# Minibinder variants against a Fictibacillus SpoVT-AbrB domain protein

The binder covers a surface of the Fictibacillus SpoVT-AbrB domain-containing protein where lysine- and arginine-rich loops run between strands bearing nonpolar and aromatic side chains, beside a helix that presents histidines and an arginine. All structures and changes in binding described here are computed, and none is measured.

Target sequence, possibly one domain of the protein: MKIEINKKYCNEKGYFYLPAVWREEFSLQSGQAVQFLVDGENIMISKNQNKPKKRIIGKRGMLTIPHHIRMKLNHKLYRIFILQMEEKILLTPIL

Starting binder, 84 residues: SRRRRQVDFIKLALSNIGVTDPKISENIAEKLVDAIKGGKDSSKAMYKVLLKAIKKEGVKLPDSITKHDIYDVVEEAIPEILND

In silico complex, binder last:
Amino acid sequence: MKIEINKKYCNEKGYFYLPAVWREEFSLQSGQAVQFLVDGENIMISKNQNKPKKRIIGKRGMLTIPHHIRMKLNHKLYRIFILQMEEKILLTPIL
Amino acid sequence: SRRRRQVDFIKLALSNIGVTDPKISENIAEKLVDAIKGGKDSSKAMYKVLLKAIKKEGVKLPDSITKHDIYDVVEEAIPEILND
């Protein structure tokens, strides 16, 4: 199931908030880590699986995009999708 | 307390770049909180604050740590503190 969140990721800000319902569904608590995979123009986010460089989830579900990824992105705004069965978050550019 | 949570969050972020000594990490984290609350809210300004604090504490970062990794610390810290 692919579910779009009612908010956009703005690359000029560099972060977005993952709603509590999805943090609970995916067991992504504050202080835990996520990993980022670039797939073409898309960004896939998932629970960290032993990667050394990770982003820390903030108190209210803040997720920051790694600086090296932000600098390479060509788009200003991204749609945020929940891939519920894969337990992943997908960012896709708004063209 | 809010300040304690903010300092602890930054200490966790600092551990990702190899700043792990509890006293050093505490000192640097408190400086970042104070600078952000004092109006330094740009990544570039806070990157300089962080580098200066690391140098003052005499910390040698691991060779694997890049400029991007240091930016990640301040880019996590700024919104976590300002939006708290």
């Amino acid at each position: 199931m692919k579910i779009e969140i009612n908010k956009k990721y703005c690359n000029e800000k560099g972060y977005f908030y993952l709603p509590a319902v999805w943090r609970e569904e995916f067991s992504l608590q504050s202080g835990q880590a996520v990993q980022f995979l670039v797939d073409g123009e898309n960004i896939m986010i998932s629970k960290n699986q032993n990667k050394p460089k990770k982003r820390i989830i903030g108190k209210r579900g803040m997720l920051t995009i790694p600086h090296h990824i932000r600098m390479k992105l060509n788009h200003k705004l991204y749609r945020i999708f929940i891939l519920q069965m894969e337990e992943k978050i997908l960012l896709t550019p708004i063209l | 307390s809010r300040r304690r949570r903010q300092v602890d969050f930054i200490k966790l972020a600092l551990s990702n770049i190899g700043v792990t000594d509890p006293k050093i990490s505490e000192n640097i984290a408190e400086k970042l909180v104070d600078a952000i609350k004092g109006g330094k809210d740009s990544s570039k300004a806070m990157y300089k604050v962080l580098l200066k604090a690391i140098k003052k504490e005499g910390v040698k970062l691991p060779d694997s740590i890049t400029k991007h990794d240091i930016y990640d610390v301040v880019e996590e810290a700024i919104p976590e503190i300002l939006n708290d």

Binder helix 4 supplies most of the contacts, reaching from target H67 and R70 across R55 and M62 to Y15 and Y17. Helix 1 lies beside target K54, I56 and K59. Each variant is made from, and compared with, the best design so far, called the template.

Variant 1. With E76F in helix 4, the predicted interaction with the target is strengthened. The glutamate forms a salt bridge with target R55, hydrogen-bonds to the I56 backbone and touches T64. Phenylalanine instead rests against target I56, G58 and M62, and covering this nonpolar patch probably outweighs the lost polar bonds. E76F enters the template.

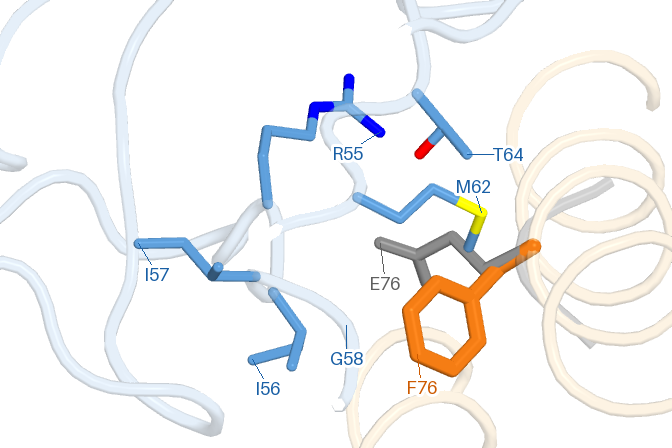
E76F near target R55, I56, G58 and M62, with the old side chain gray, the new one orange and target residues blue. The close-ups each come from a single predicted structure, whose polar contacts are dashed; some don't hold up in repeat predictions, and the text doesn't count them.

Variant 2. The sequence containing E75I, in helix 4, is predicted to bind much more loosely. The glutamate touches target H67 and pairs with R70. Isoleucine cannot form that salt bridge, which may be why the variant has no reliably modelled placement.

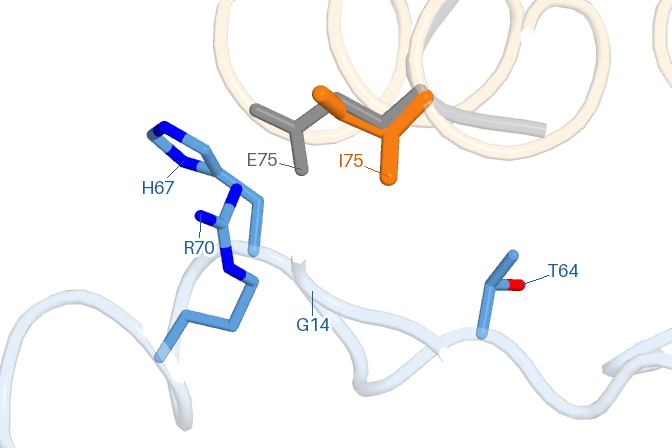
E75I overlaid on the template's pose, near target H67 and R70.

Variant 3. With Y71L in helix 4, the modelled complex is likely far looser than the template's. The tyrosine lies against target H67, whereas the leucine variant's position is uncertain. A flat aromatic face may suit the histidine better than a branched aliphatic group.

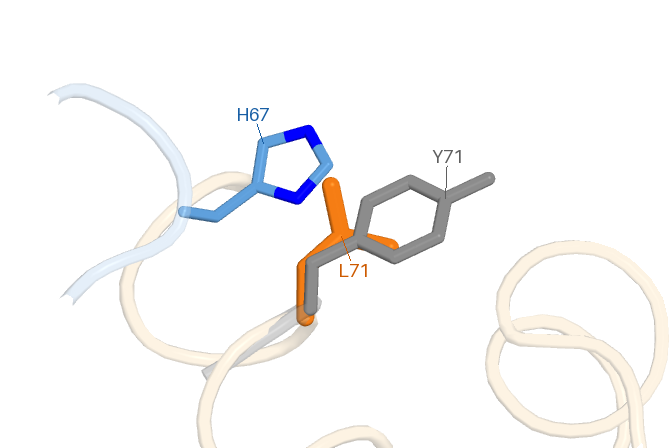
Y71L beside target H67.

Variant 4. In the N83Y variant, the predicted interaction is greatly weakened. Near the end of helix 4, the asparagine hydrogen-bonds to target Y15 and Y17. Tyrosine leans on Y15 and keeps the backbone bond to target R60, but loses the bonds to the tyrosines. Ring contact appears a poor substitute for them.

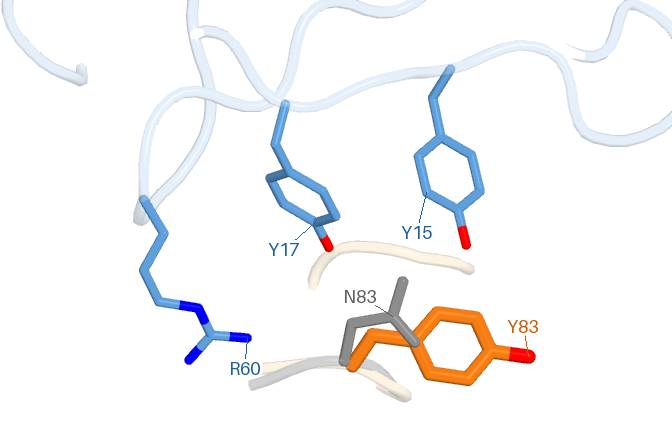
N83Y with target Y15, Y17 and R60.

Variant 5. The binder carrying E80R, in helix 4, is expected to hold the target far more loosely. The glutamate sits against target G58 and K59 and hydrogen-bonds to the K59 backbone. No dependable arrangement emerges with arginine, which probably forfeits that bond and brings positive charge to an already basic loop.

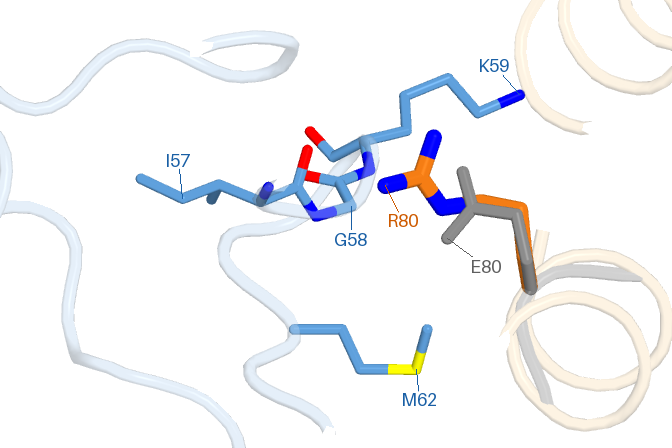
E80R overlaid on the template's pose, near target G58, K59 and M62.

Variant 6. The complex bearing N83A is predicted to be looser than the template's. Alanine only grazes target Y17 and K59, and the bonds to Y15, Y17 and R60 disappear. The setback is smaller than with tyrosine, suggesting that lost hydrogen bonds hurt here and added bulk hurts further.

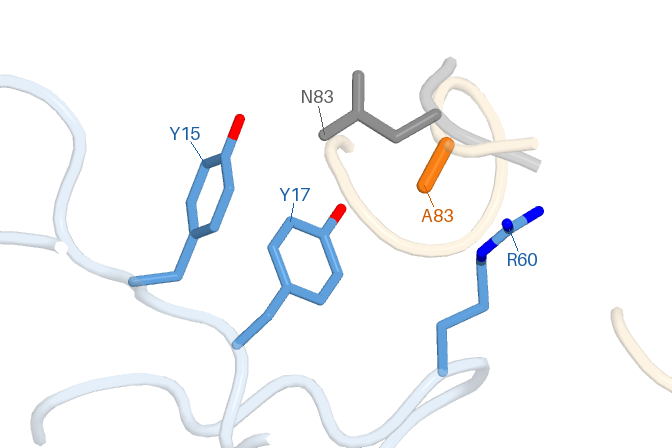
N83A with target Y15, Y17 and R60.

Variant 7. With H68I in helix 4, the computed interaction is sharply weakened. The binder's histidine nestles against the target's H67 and H68, while the isoleucine variant cannot be placed with confidence. The ring's shape and polarity may both matter here.

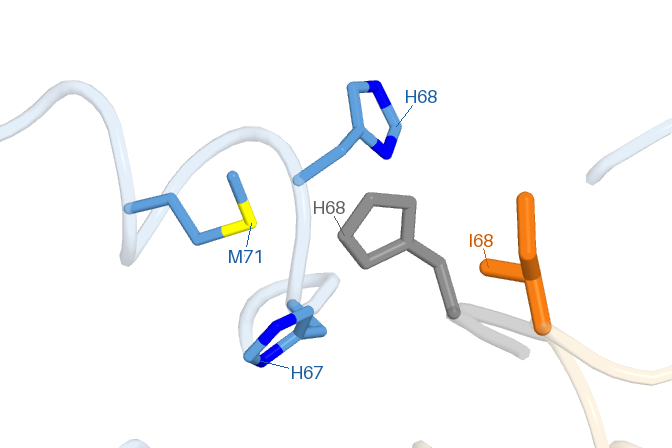
Binder H68I beside target H67, H68 and M71.

Variant 8. The sequence containing D72E, in helix 4, is predicted to bind much less tightly. The aspartate bridges to target R55 and hydrogen-bonds to the H67 backbone. Glutamate keeps the charge, yet the binding mode becomes uncertain, suggesting that its extra methylene overshoots these partners.

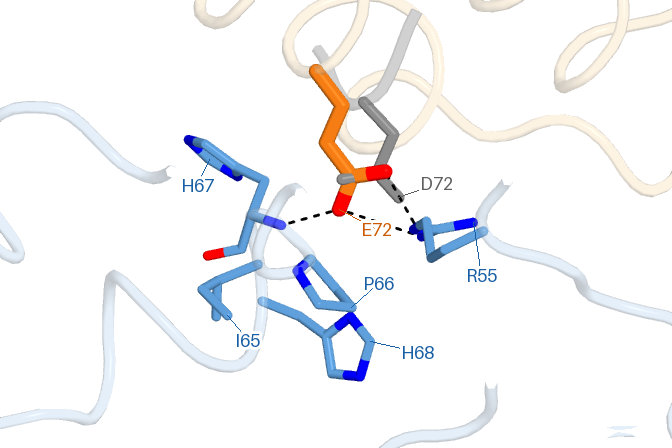
D72E near target R55, P66 and H67.

Variant 9. With F9Y in helix 1, the modelled complex is likely tighter than the template's. Both rings touch target S30, G31, G58 and K59, so these contacts do not explain the gain. Binder R5 no longer has its charge close to target K59, which may help, though binder E75 and E80 each lose some packing. F9Y is carried forward.

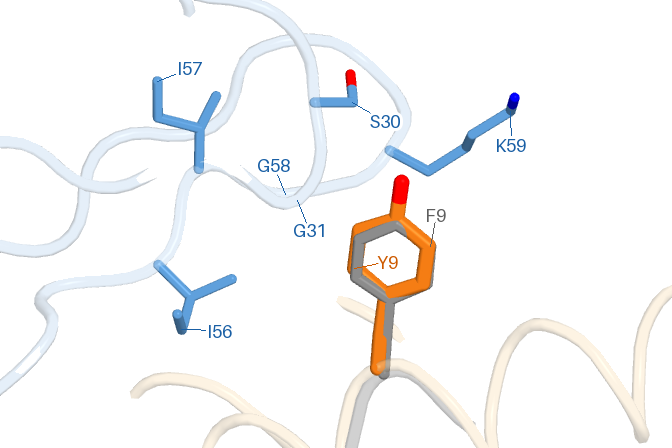
F9Y among target S30, G31, G58 and K59.

Variant 10. In the Y9T variant, the predicted interaction is much weakened. Threonine has no lasting contact with the surface the ring covers, and binder R5, L12 and N16 lose contact with target K59, I56 and K53, respectively. A large ring here seems to help seat helix 1.

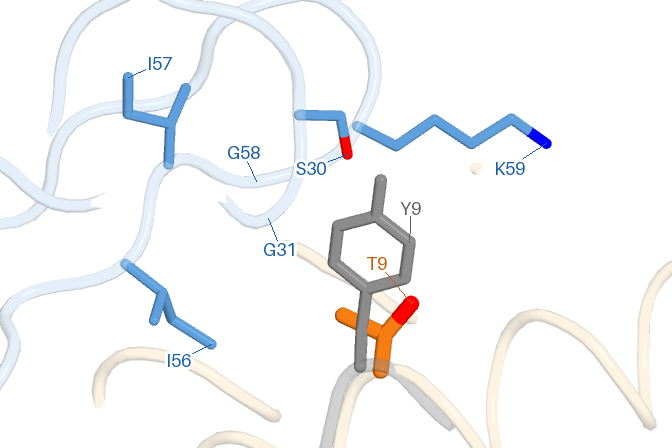
Y9T among target S30, G31, G58 and K59.

Variant 11. The sequence containing E80W is expected to bind far more loosely. Tryptophan spreads over target G58, K59 and M62 but lacks the glutamate's bond to the K59 backbone, and binder Y9 loses touch with G58 and K59. The wider coverage apparently fails to repay the missing bond and charge.

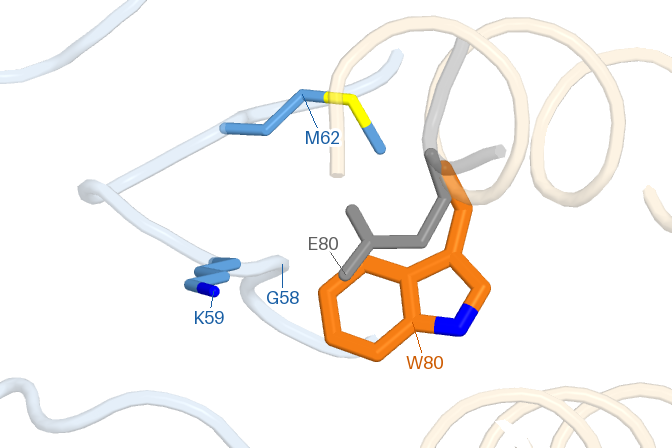
E80W against target G58, K59 and M62.

Variant 12. The complex bearing D72A is predicted to be much looser than the template's. Alanine can make neither the salt bridge to target R55 nor the bond to the H67 backbone, and no clear docking results. Together with D72E, this suggests that both chemistry and reach matter.

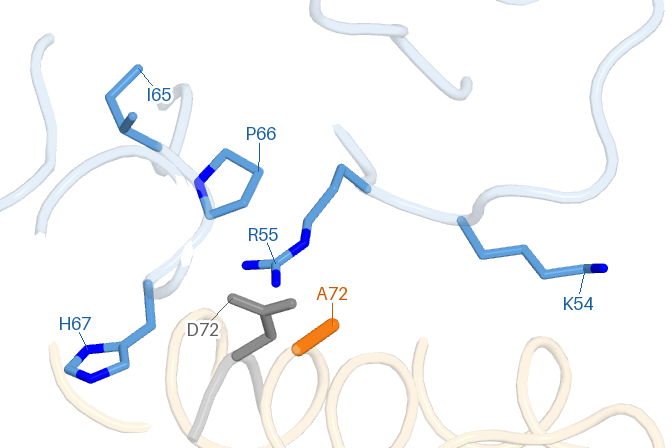
D72A near target R55, P66 and H67.

Variant 13. With L12I in helix 1 and E75D in helix 4, the predicted interaction is strengthened. Isoleucine keeps the leucine's contact with target I56, and aspartate keeps the salt bridge to R70. Binder Y9 now hydrogen-bonds to target S30 and the G31 backbone, although R5 again brings its charge near target K59. A subtly better fit is plausible, but neither mutation can be credited alone. Both join the template.

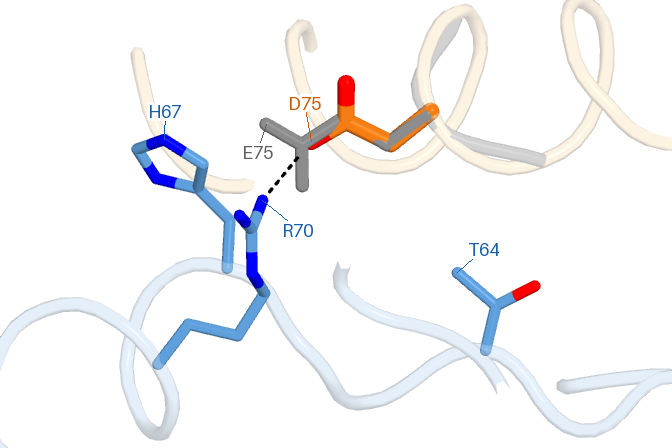
E75D with target T64, H67 and R70.

Variant 14. The sequence containing F76T is predicted to bind far less tightly. The ring covers target I56 and M62, whereas threonine only brushes M62 and T64. Binder Y9 also loses its hydrogen bonds to target S30 and G31. As with E76F, the patch appears to prefer a large nonpolar side chain.

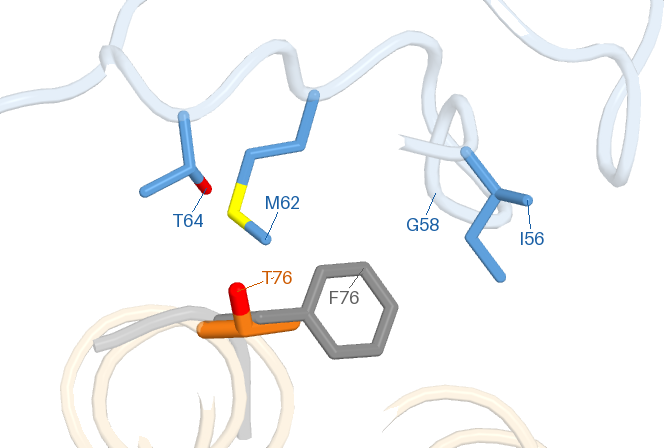
F76T among target I56, G58, M62 and T64.

Variant 15. With E80M, the modelled complex is likely far looser than the template's, and its geometry is unresolved. Methionine is flexible and similar in size to glutamate, but cannot replace its bond to the target K59 backbone. Arginine, tryptophan and methionine all lack the carboxylate, the likeliest common cause of their losses.

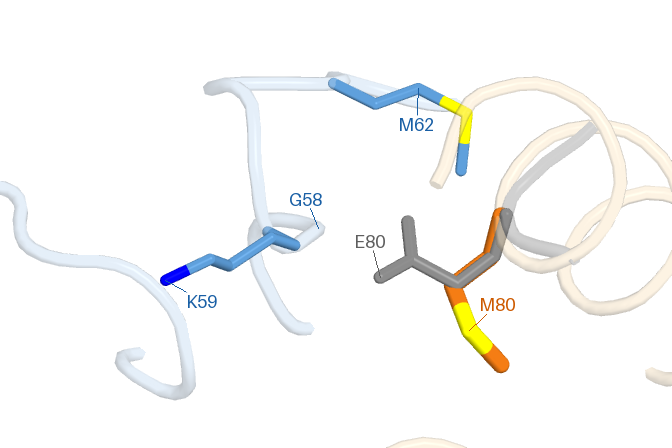
E80M overlaid on the template's pose, near target G58, K59 and M62.

Variant 16. With P79A in helix 4, the computed interaction is greatly weakened. Alanine touches target Y15 and M62 just as proline does, but binder N83 loses its bond to target Y17, and binder Y9 its bond to S30. Proline may shape the end of the helix in a way that positions these partners.

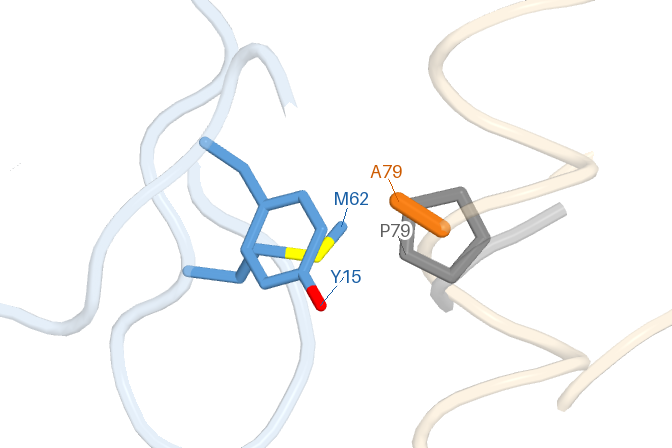
P79A against target Y15 and M62.

Variant 17. The sequence containing N16Q, in helix 1, is expected to bind much more loosely. Glutamine keeps the hydrogen bond to the target K54 backbone but rests on K54 rather than K53. Binder Y9 shifts away from target G31 and I56 toward K59, so the longer side chain may nudge the helix out of place.

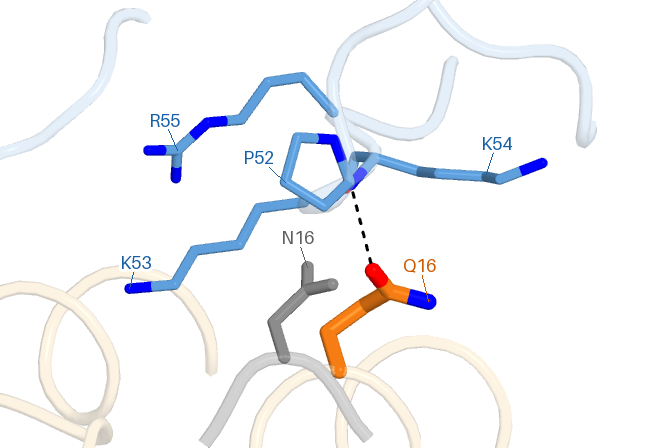
N16Q beside target K53, K54 and R55.

Variant 18. The complex bearing D72T is predicted to be far looser than the template's. Threonine retains the bond to the target H67 backbone but loses the salt bridge to R55. Taken with the glutamate and alanine variants, this points to a need for negative charge at aspartate's length.

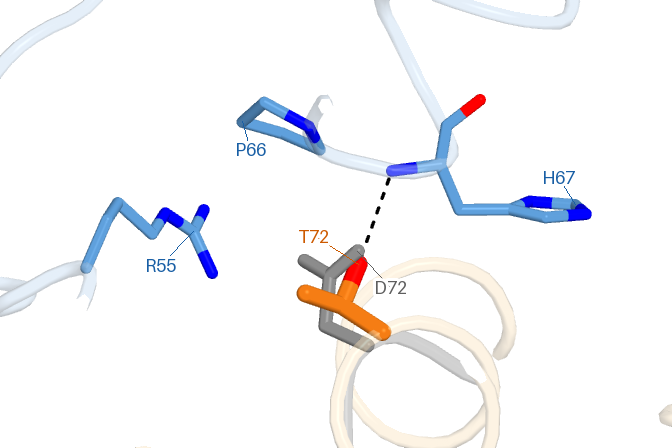
D72T near target R55, P66 and H67.

The best design is variant 13, which carries F9Y, L12I, E75D and E76F. It is predicted to bind far better than the starting binder, and its interface is modelled with confidence.

Final sequence: SRRRRQVDYIKIALSNIGVTDPKISENIAEKLVDAIKGGKDSSKAMYKVLLKAIKKEGVKLPDSITKHDIYDVVDFAIPEILND

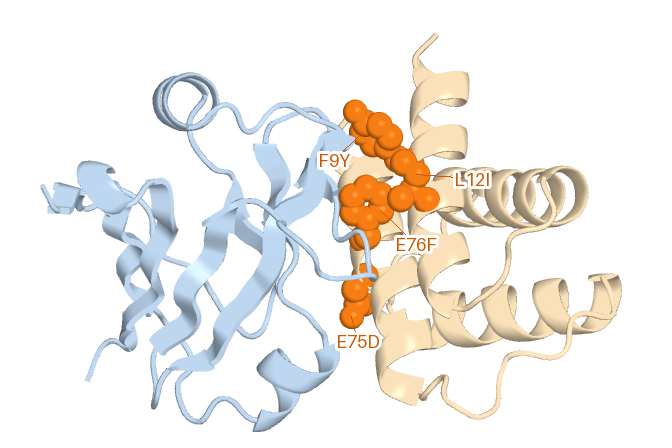
The final complex, with the target pale blue, the binder pale orange and side chains that differ from the start as orange spheres.

The predictions favor a nonpolar center surrounded by closely fitted polar groups. Target I56 and M62 want a large hydrophobic partner such as binder F76, with I12 also covering I56. Binder position 9 does best with tyrosine, which covers target G31 and G58 and can hydrogen-bond to S30. Around target H67, the models prefer the binder's H68 and Y71 rings to the aliphatic replacements tried.

At the polar sites, they favor aspartate at binder position 72 for target R55, an acid at 75 for R70, and glutamate at 80 for the K59 backbone. Binder N16 suits the target K54 backbone and N83 suits target Y15 and Y17, while P79 is worth keeping against Y15 and M62. The changes to avoid, by these predictions, are shrinking the rings at binder positions 9 and 76, removing the acids at 72, 75 or 80, and lengthening the side chains at 16, 72 or 83, even when their chemistry stays similar.